# Side-chain changes in a minibinder against RNA polymerase sigma-E factor

The target is RNA polymerase sigma-E factor from Nocardiaceae.

Target sequence: MATEHQTATHSSASPALTESRRVAAEVEQLIGPAAAGDQRAVSDILRAVHPLVRRYCGARLGNTAHLQVTADDVVQEVLLATVKAIPRYRDQGKSFLAFVYGIAANKVADAFRRSQVHPAYPMAEVPDAASPEAGPEEWALALERRAATRELMKVLAPAHREVLVMRIVLGWSAAQTAEAIGTSPGVVRVMQHRALNKLRAQLELAA

Starting binder sequence: SKSLDELIDERLEKIQKAIERKFGATKFSPILFLLVKAYFIDKVESEEELEEKYREIMEALEKSKSPKEFYEKLKKIIY

Backbone model:
């Protein structure tokens, strides 16, 4: 009972909801100084958003052996574009994380377009594309989970898959997700509901 | 001490590992976990509700012999 709370506070890996909220709060404090030219603030922003960008790109790109660029290359493109955009960020009507997501979505789309691969057809082969995020054993487990999730997601329309990635993988709120894709939180919740119903049908069909 | 989001993340991690330990990490386990996670993110608004649903889900998982049996019990918990 009480012991589990203590163990969780010492975890080295942050769960998605906690990480997303922590990053949002941190970047809100840093964006002003960074836009004014504070190089330390810029560096701290990049450090804070890097895990979220890596998770998003990994979920969308998977094994990029069929693409001309690796997932790591796309992550670096996103971070560079983020740095270049910081001075122009304010007055855009979006949270900073929603803005970073917009950049990431564009760079992922560019990677698919350059390879003439549909976004709905991810590849799951690992050794050529993915960088490990942890030690070898944890890396192998993470890749297995990603491949299984990717196969599962193939039944979804691309827009529904994107919403599930943002809501479930990234831990973004319906409001944050709506901002990122230019819609309302109500529409995001409908899209999520439809996507989950398609996944439920997979369980029921196999019965 | 801990926020609701932190508690939810902790419970989801335990549920994911328990599902995978019992049914493996492939096939239906990702679907089952995504359904649980979506429910917690969308519907759970208090620590009391979180602990109640966590207990119900873990009990259902323990009593289930297959992913489909767990799914049938899970529907009654989160719908």
């Amino acid at each position: 009972m009480a012991t589990e709370h203590q163990t969780a506070t010492h975890s080295s890996a942050s769960p998605a909801l906690t990480e997303s909220r922590r990053v949002a709060a941190e970047v809100e404090q840093l964006i002003g100084p960074a836009a004014a030219g504070d190089q330390r603030a810029v560096s701290d922003i990049l450090r804070a958003v890097h895990p979220l960008v890596r998770r998003y790109c990994g979920a969308r790109l998977g094994n990029t052996a069929h693409l001309q660029v690796t997932a790591d290359d796309v992550v670096q493109e996103v971070l560079l574009a983020t740095v270049k955009a910081i001075p122009r960020y304010r007055d855009q009507g979006k949270s900073f994380l929603a803005f970073v997501y917009g950049i990431a979505a564009n760079k992922v789309a560019d990677a698919f377009r350059r390879s003439q691969v549909h976004p709905a057809y991810p590849m799951a082969e690992v050794p050529d594309a993915a960088s490990p995020e942890a030690g070898p054993e944890e890396w192998a487990l993470a890749l297995e989970r990603r491949a299984a999730t990717r196969e599962l997601m193939k039944v979804l329309a691309p827009a529904h898959r994107e919403v599930l990635v943002m809501r479930i993988v990234l831990g973004w709120s319906a409001a944050q997700t709506a901002e990122a894709i230019g819609t309302s939180p109500g529409v995001v919740r409908v899209m999520q509901h439809r996507a989950l119903n398609k996944l439920r049908a997979q369980l029921e069909l196999a019965a | 001490s801990k926020s609701l989001d932190e508690l939810i993340d902790e419970r989801l991690e335990k549920i994911q590992k328990a599902i995978e330990r019992k049914f493996g990490a492939t096939k239906f386990s990702p679907i089952l976990f995504l359904l649980v996670k979506a429910y917690f993110i969308d519907k759970v608004e208090s620590e009391e509700e979180l602990e109640e649903k966590y207990r119900e889900i873990m009990e259902a998982l323990e009593k289930s012999k297959s992913p489909k049996e767990f799914y049938e019990k899970l529907k009654k918990i989160i719908y």

Every binding outcome here is computed from a predicted structure, and nothing is measured.

## 1. I41K

The first candidate puts lysine in place of I41, a residue on binder helix 2 that rests against target L17 and I168. Predicted binding is far weaker, so the starting sequence remains the working design.

The mutant cannot be placed on the target with confidence, which leaves its contacts unknown. A likely explanation is that lysine's charge loses access to water between these hydrophobic neighbours and gets little in return.

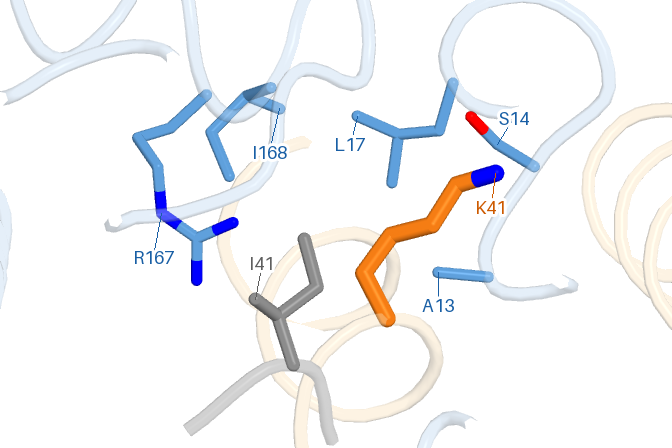
Binder I41K near target L17, R167 and I168, with the old side chain in gray, the new one in orange and target residues in blue. The close-ups each come from a single predicted structure, whose polar contacts are dashed; the discussion ignores those that don't recur across predictions.

## 2. A38I

A38, one turn earlier on binder helix 2, touches target L196 and here becomes isoleucine. The modelled interaction gets weaker, and alanine stays.

Again no reliable pose emerges. Although isoleucine suits a leucine neighbour chemically, its branched side chain may be too bulky for a space that accommodates alanine's methyl group.

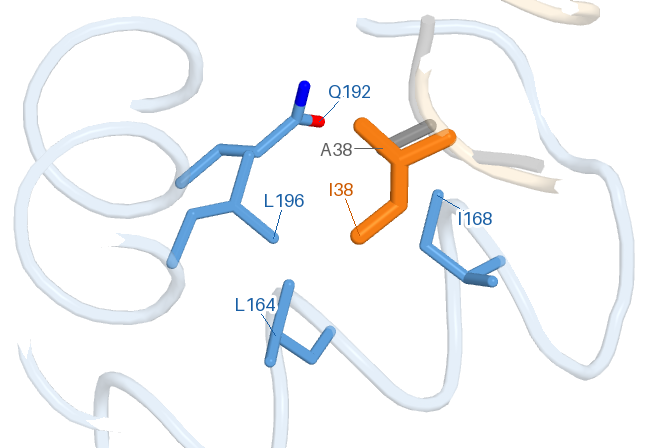
Binder A38I with target L164, I168, Q192 and L196.

## 3. D5M

On binder helix 1, D5 forms a salt bridge with target R21. Exchanging it for methionine is predicted to be damaging, and the mutation is dropped.

The candidate's placement is too uncertain to assign contacts. Methionine is uncharged, however, so losing the attraction to arginine is a plausible cause.

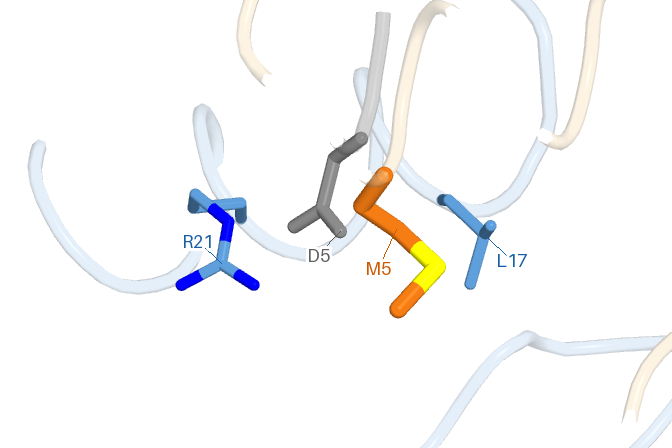
Binder D5M laid onto the earlier design's pose, beside target L17 and R21.

## 4. D9E and E47D

This candidate lengthens D9 on binder helix 1 and shortens E47 on helix 3. D9 lies against target P15 and L17 and hydrogen bonds to the backbone of L17 and T18, as well as to the T18 side chain. E47 has no consistent partner on the target. Predicted binding weakens, so neither mutation is kept.

Binder E9 touches only target P15, while D47 still makes no steady contact. Glutamate preserves the charge, but its extra length probably misaligns the hydrogen bonds. That makes D9E the likelier cause, though the pair does not isolate it.

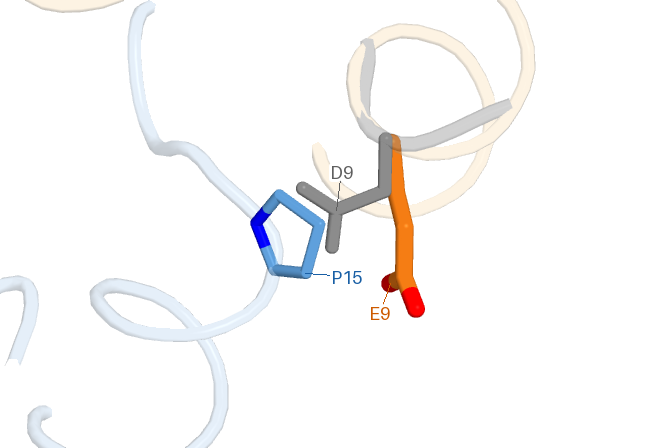
Binder D9E near target P15, with the old binder laid onto the new pose.

## 5. P30L

Leucine replaces P30, which sits early in binder helix 2 and contacts target A148. The modelled interaction gets stronger, and this candidate becomes the working design.

L30 keeps the contact with A148 and also reaches target T149 and L152. Elsewhere, binder K27 settles against target E151 and L152, while binder Y71 loses its hydrogen bond to target E204. The longer nonpolar side chain probably helps by covering more of the target helix.

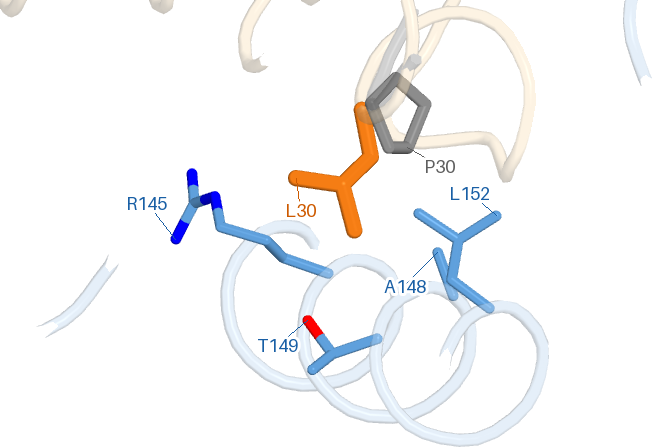
Binder P30L with target R145, A148, T149 and L152.

## 6. D9M and Y71V

Binder D9 becomes methionine, and Y71 on helix 4 becomes valine. In the current model, D9 has no steady contact and Y71 leans on target L203. Together the mutations are predicted to be damaging, and both are discarded.

The binder shifts position, with M9 meeting target S14 and V71 only grazing L203. Losing either the carboxylate or the aromatic ring's reach could be responsible, and their effects cannot be separated here.

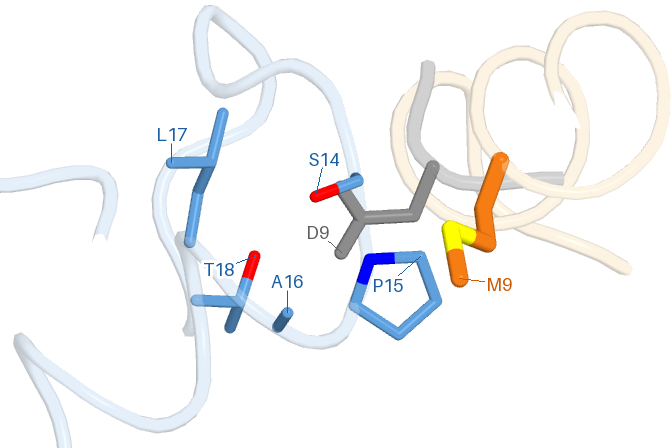
Binder D9M beside the target stretch from S14 to T18.

## 7. F28V and L30D

Both mutations fall on binder helix 2, where F28 contacts target L203 and A206 and L30 covers target A148, T149 and L152. Predicted binding is weaker, leaving the working design unchanged.

V28 retains only L203, and D30 trades leucine's packing for a hydrogen bond to T149. Binder E6 and D9 gain contacts with target T18 and L17, respectively, while binder K27 loses target E151. The new interactions apparently fail to repay the lost nonpolar contact, although neither mutation can be blamed alone.

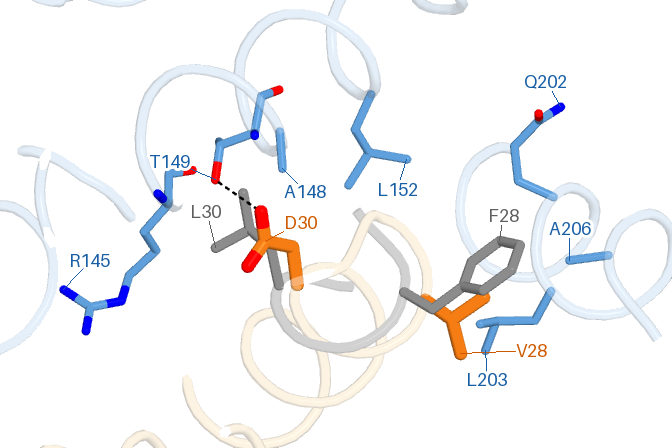
Binder L30D and F28V with target residues including A148, T149, L152, L203 and A206.

## 8. E45V

E45 lies in a binder loop and makes no lasting contact with the target. Valine here is predicted to be tolerated, with essentially no change, and the working design keeps glutamate.

V45 finds no partner either. Even a sharp change in chemistry can matter little at a position outside the interface.

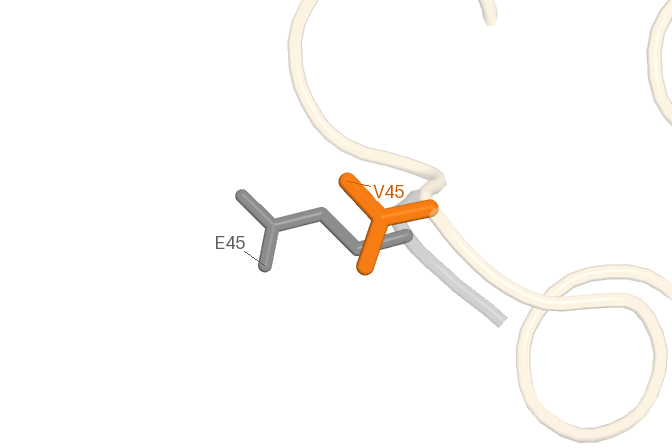
Binder E45V, with no target residue close enough to be drawn.

## 9. E20Q

E20 on binder helix 1 makes a salt bridge with target R145, and this candidate substitutes its neutral counterpart, glutamine. The modelled interaction weakens, so E20 is retained.

Q20 holds no steady contact, although binder Y71 regains packing and a hydrogen bond with target E204. Because glutamine and glutamate are close in shape, the missing charge is the most likely explanation.

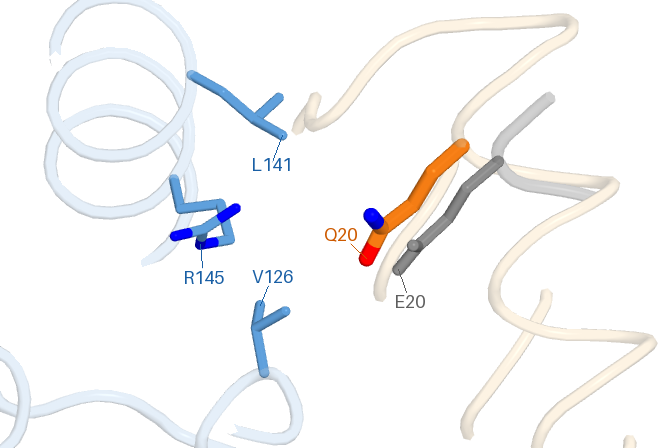
Binder E20Q with target V126, L141 and R145.

## 10. L32P

Proline takes the place of L32, which lies on binder helix 2 against target L203. The mutation is predicted to be advantageous and joins P30L in the working design.

P32 only brushes L203. Binder D9 gains a hydrogen bond to the target L17 backbone, and binder K68 now touches target E204 and bonds to its backbone. Binder K27 and A38 lose their respective contacts with target E151 and L196. Proline's own contact does not explain the result; its rigid ring may adjust the early part of the helix in a way that helps elsewhere.

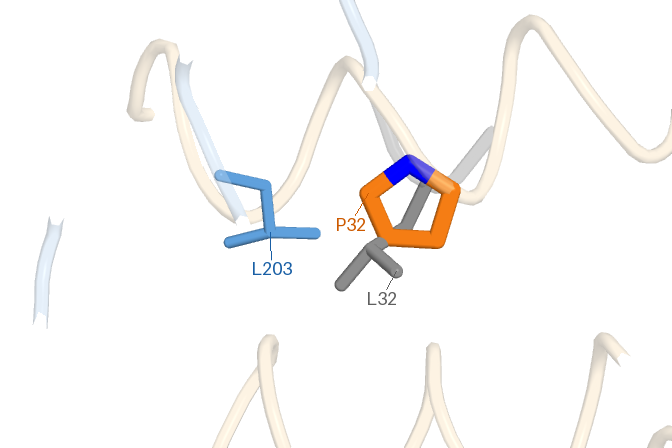
Binder L32P beside target L203.

## 11. I8K

I8 on binder helix 1 touches target L17 and is changed to lysine. Predicted binding stays about the same, and the mutation is not carried forward.

K8 still lies against L17. Its hydrocarbon stem can presumably supply that contact while the charged tip stays in water, an arrangement that may be unavailable at binder position 41.

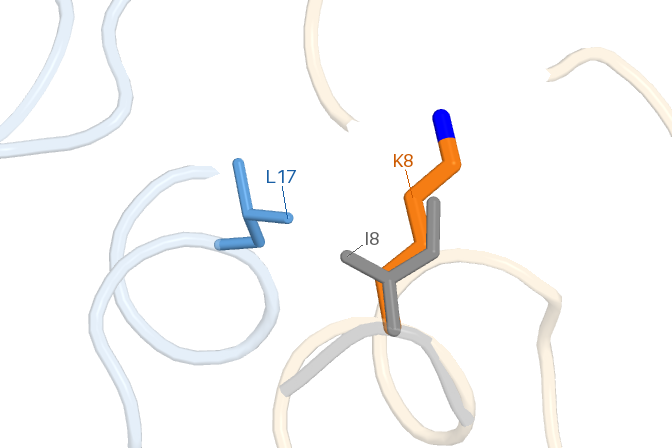
Binder I8K beside target L17.

## 12. F28N and L34I

On binder helix 2, F28 becomes asparagine and L34 becomes isoleucine. F28 rests on target L203 and A206, whereas L34 only skims target L152, I168 and L199. Predicted binding is stronger, and the working design takes both mutations.

N28 keeps L203 but not A206, and I34 fits more closely against I168 and L199. Binder E6 gains contact with target T18, while binder Y79 loses its packing against target R200. Isoleucine's different branching may suit this hydrophobic patch, but neither mutation is tested alone, so the credit belongs to the pair.

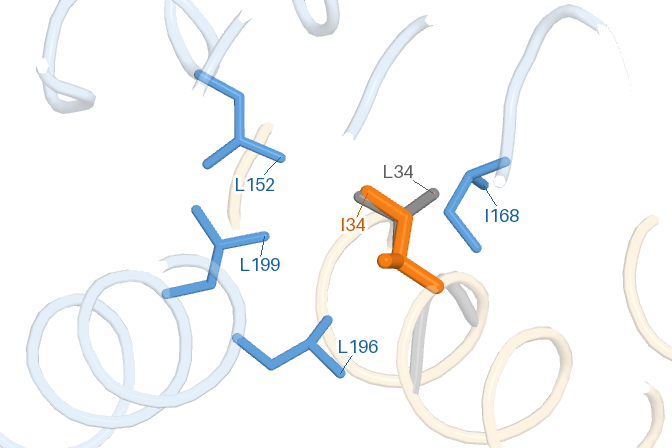
Binder L34I with target L152, I168, L196 and L199.

## 13. D42N

D42 on binder helix 2 forms salt bridges with target R167 and R189 and a hydrogen bond with Q192. With asparagine in its place, the modelled interaction gets weaker, and aspartate stays.

N42 is left with a hydrogen bond to R167. As at binder position 20, a neutral amide seems a poor substitute for a carboxylate facing arginine.

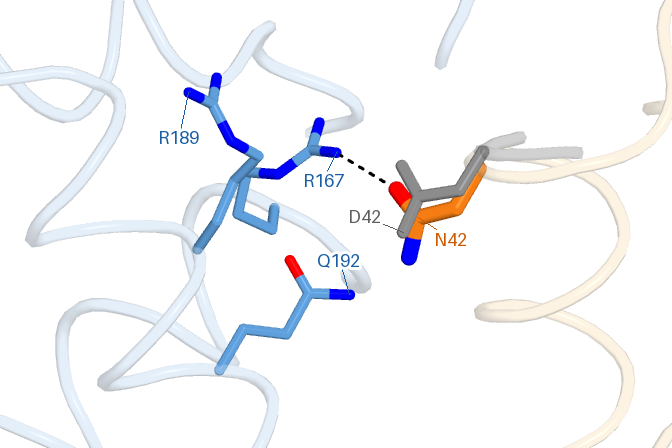
Binder D42N with target R167, R189 and Q192.

## 14. I41F

Binder I41, which now contacts only target L17, is enlarged to phenylalanine. The change is predicted to be tolerated without a clear gain, so the working design keeps isoleucine.

F41 reaches target L17, I168 and G171, a reminder that wider contact need not mean stronger predicted binding. Taken with I41K, this suggests that hydrophobic character matters more here than exact size.

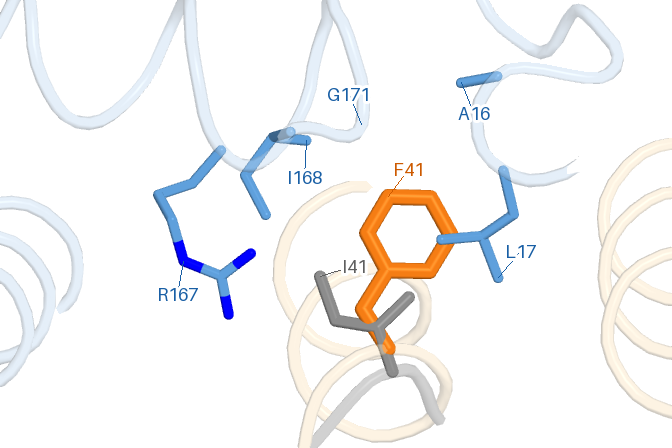
Binder I41F with target residues including L17, I168 and G171.

## 15. D9T and K68Y

This candidate puts threonine at binder D9 and tyrosine at K68 on helix 4. D9 now contacts target A16 and L17 and makes its original hydrogen bonds to L17 and T18. K68 touches target E204 and A207 and bonds to the E204 backbone. The pair weakens predicted binding and is set aside.

T9 touches only target P15, and Y68 preserves lysine's packing without its hydrogen bond. Binder I31 gains target Q202, while binder I8 loses target L17. Lost hydrogen bonds at either mutated site could account for the outcome.

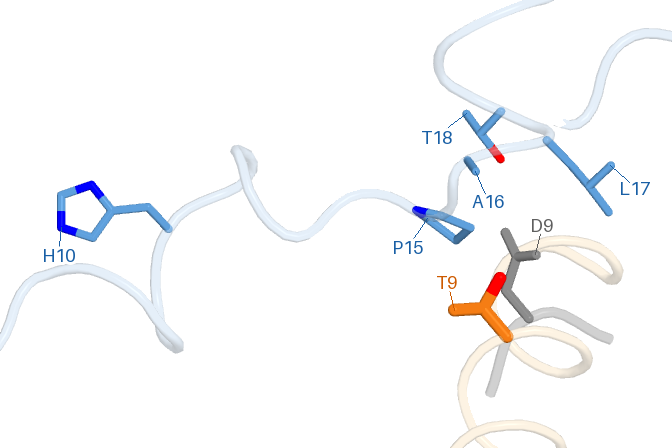
Binder D9T with target H10, P15, A16, L17 and T18.

## 16. L30Y

Tyrosine replaces binder L30, which sits against target A148, T149 and L152. This mutation is predicted to be damaging, and leucine remains.

Y30 contacts target R145 and A148, giving up T149 and L152. Fit appears to count for more than bulk, since leucine is the only residue tried at this position that reaches L152.

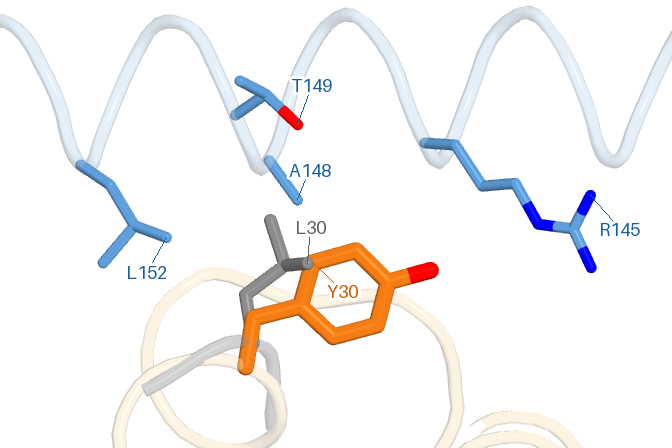
Binder L30Y with target R145, A148, T149 and L152.

## 17. D9I

Here binder D9 alone is changed, putting isoleucine where aspartate touches target A16 and L17 and hydrogen bonds to L17 and T18. The modelled interaction is weaker, so D9 is kept.

I9 makes no steady contact. Binder D5 and I8 also lose target L17, and contact with target T18 passes from binder E6 to D5. Isoleucine's side chain cannot accept hydrogen bonds, and the wider losses suggest that aspartate helps hold this part of helix 1 against the target.

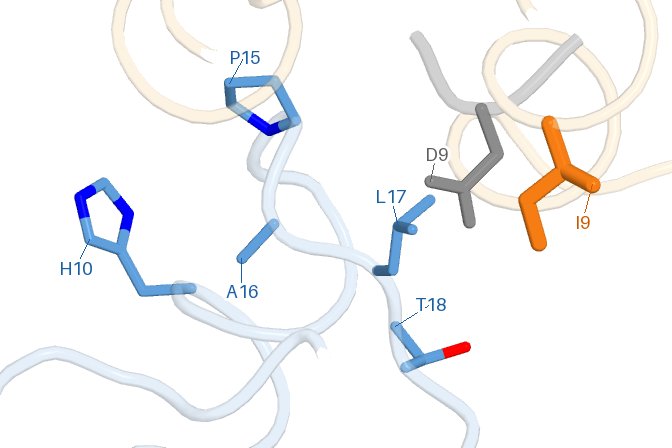
Binder D9I with target H10, P15, A16, L17 and T18.

## The final design and what the target wants

The best design in the series carries F28N, P30L, L32P and L34I. Its predicted binding is far stronger than that of the starting design, and its interface is modelled with confidence.

Final binder sequence: SKSLDELIDERLEKIQKAIERKFGATKNSLIPFILVKAYFIDKVESEEELEEKYREIMEALEKSKSPKEFYEKLKKIIY

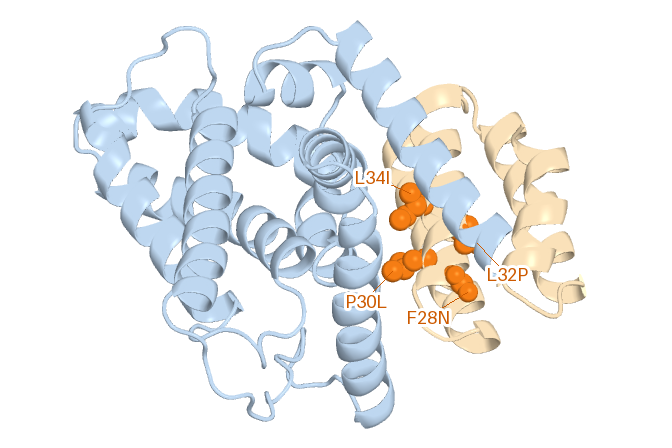
The whole final complex, with the target in pale blue, the binder in pale orange and the side chains that differ from the start as orange spheres.

The predictions favor a closely fitted nonpolar face on binder helix 2. Binder L30, I31, I34, L35 and A38 cover a surface that includes target A148, L152, I168, L196, L199 and L203. Leucine does best among the residues tried at binder position 30, alanine is preferred to isoleucine at 38, and 41 accepts isoleucine or phenylalanine. Proline is favored over leucine at 32 for uncertain reasons, and N28 and I34 are supported only as a pair.

Around that face, the predictions favor acidic side chains: binder D5 opposite target R21, binder E20 opposite target R145, and binder D42 opposite target R167 and R189. Aspartate is also preferred at binder position 9, where it hydrogen bonds to target L17 and T18. Every candidate that replaces it has weaker predicted binding, though only D9I tests the position alone. Binder K37 bonds to the target I168 backbone, and binder K68 and Y71 bond to target E204, but their individual contributions are untested.

The changes to avoid, according to these models, are neutralizing the interface acids, placing lysine at binder position 41, and adding bulk that fits poorly at 30 or 38. There appears to be more freedom at binder positions 8 and 45, where the mutations tried leave predicted binding about the same.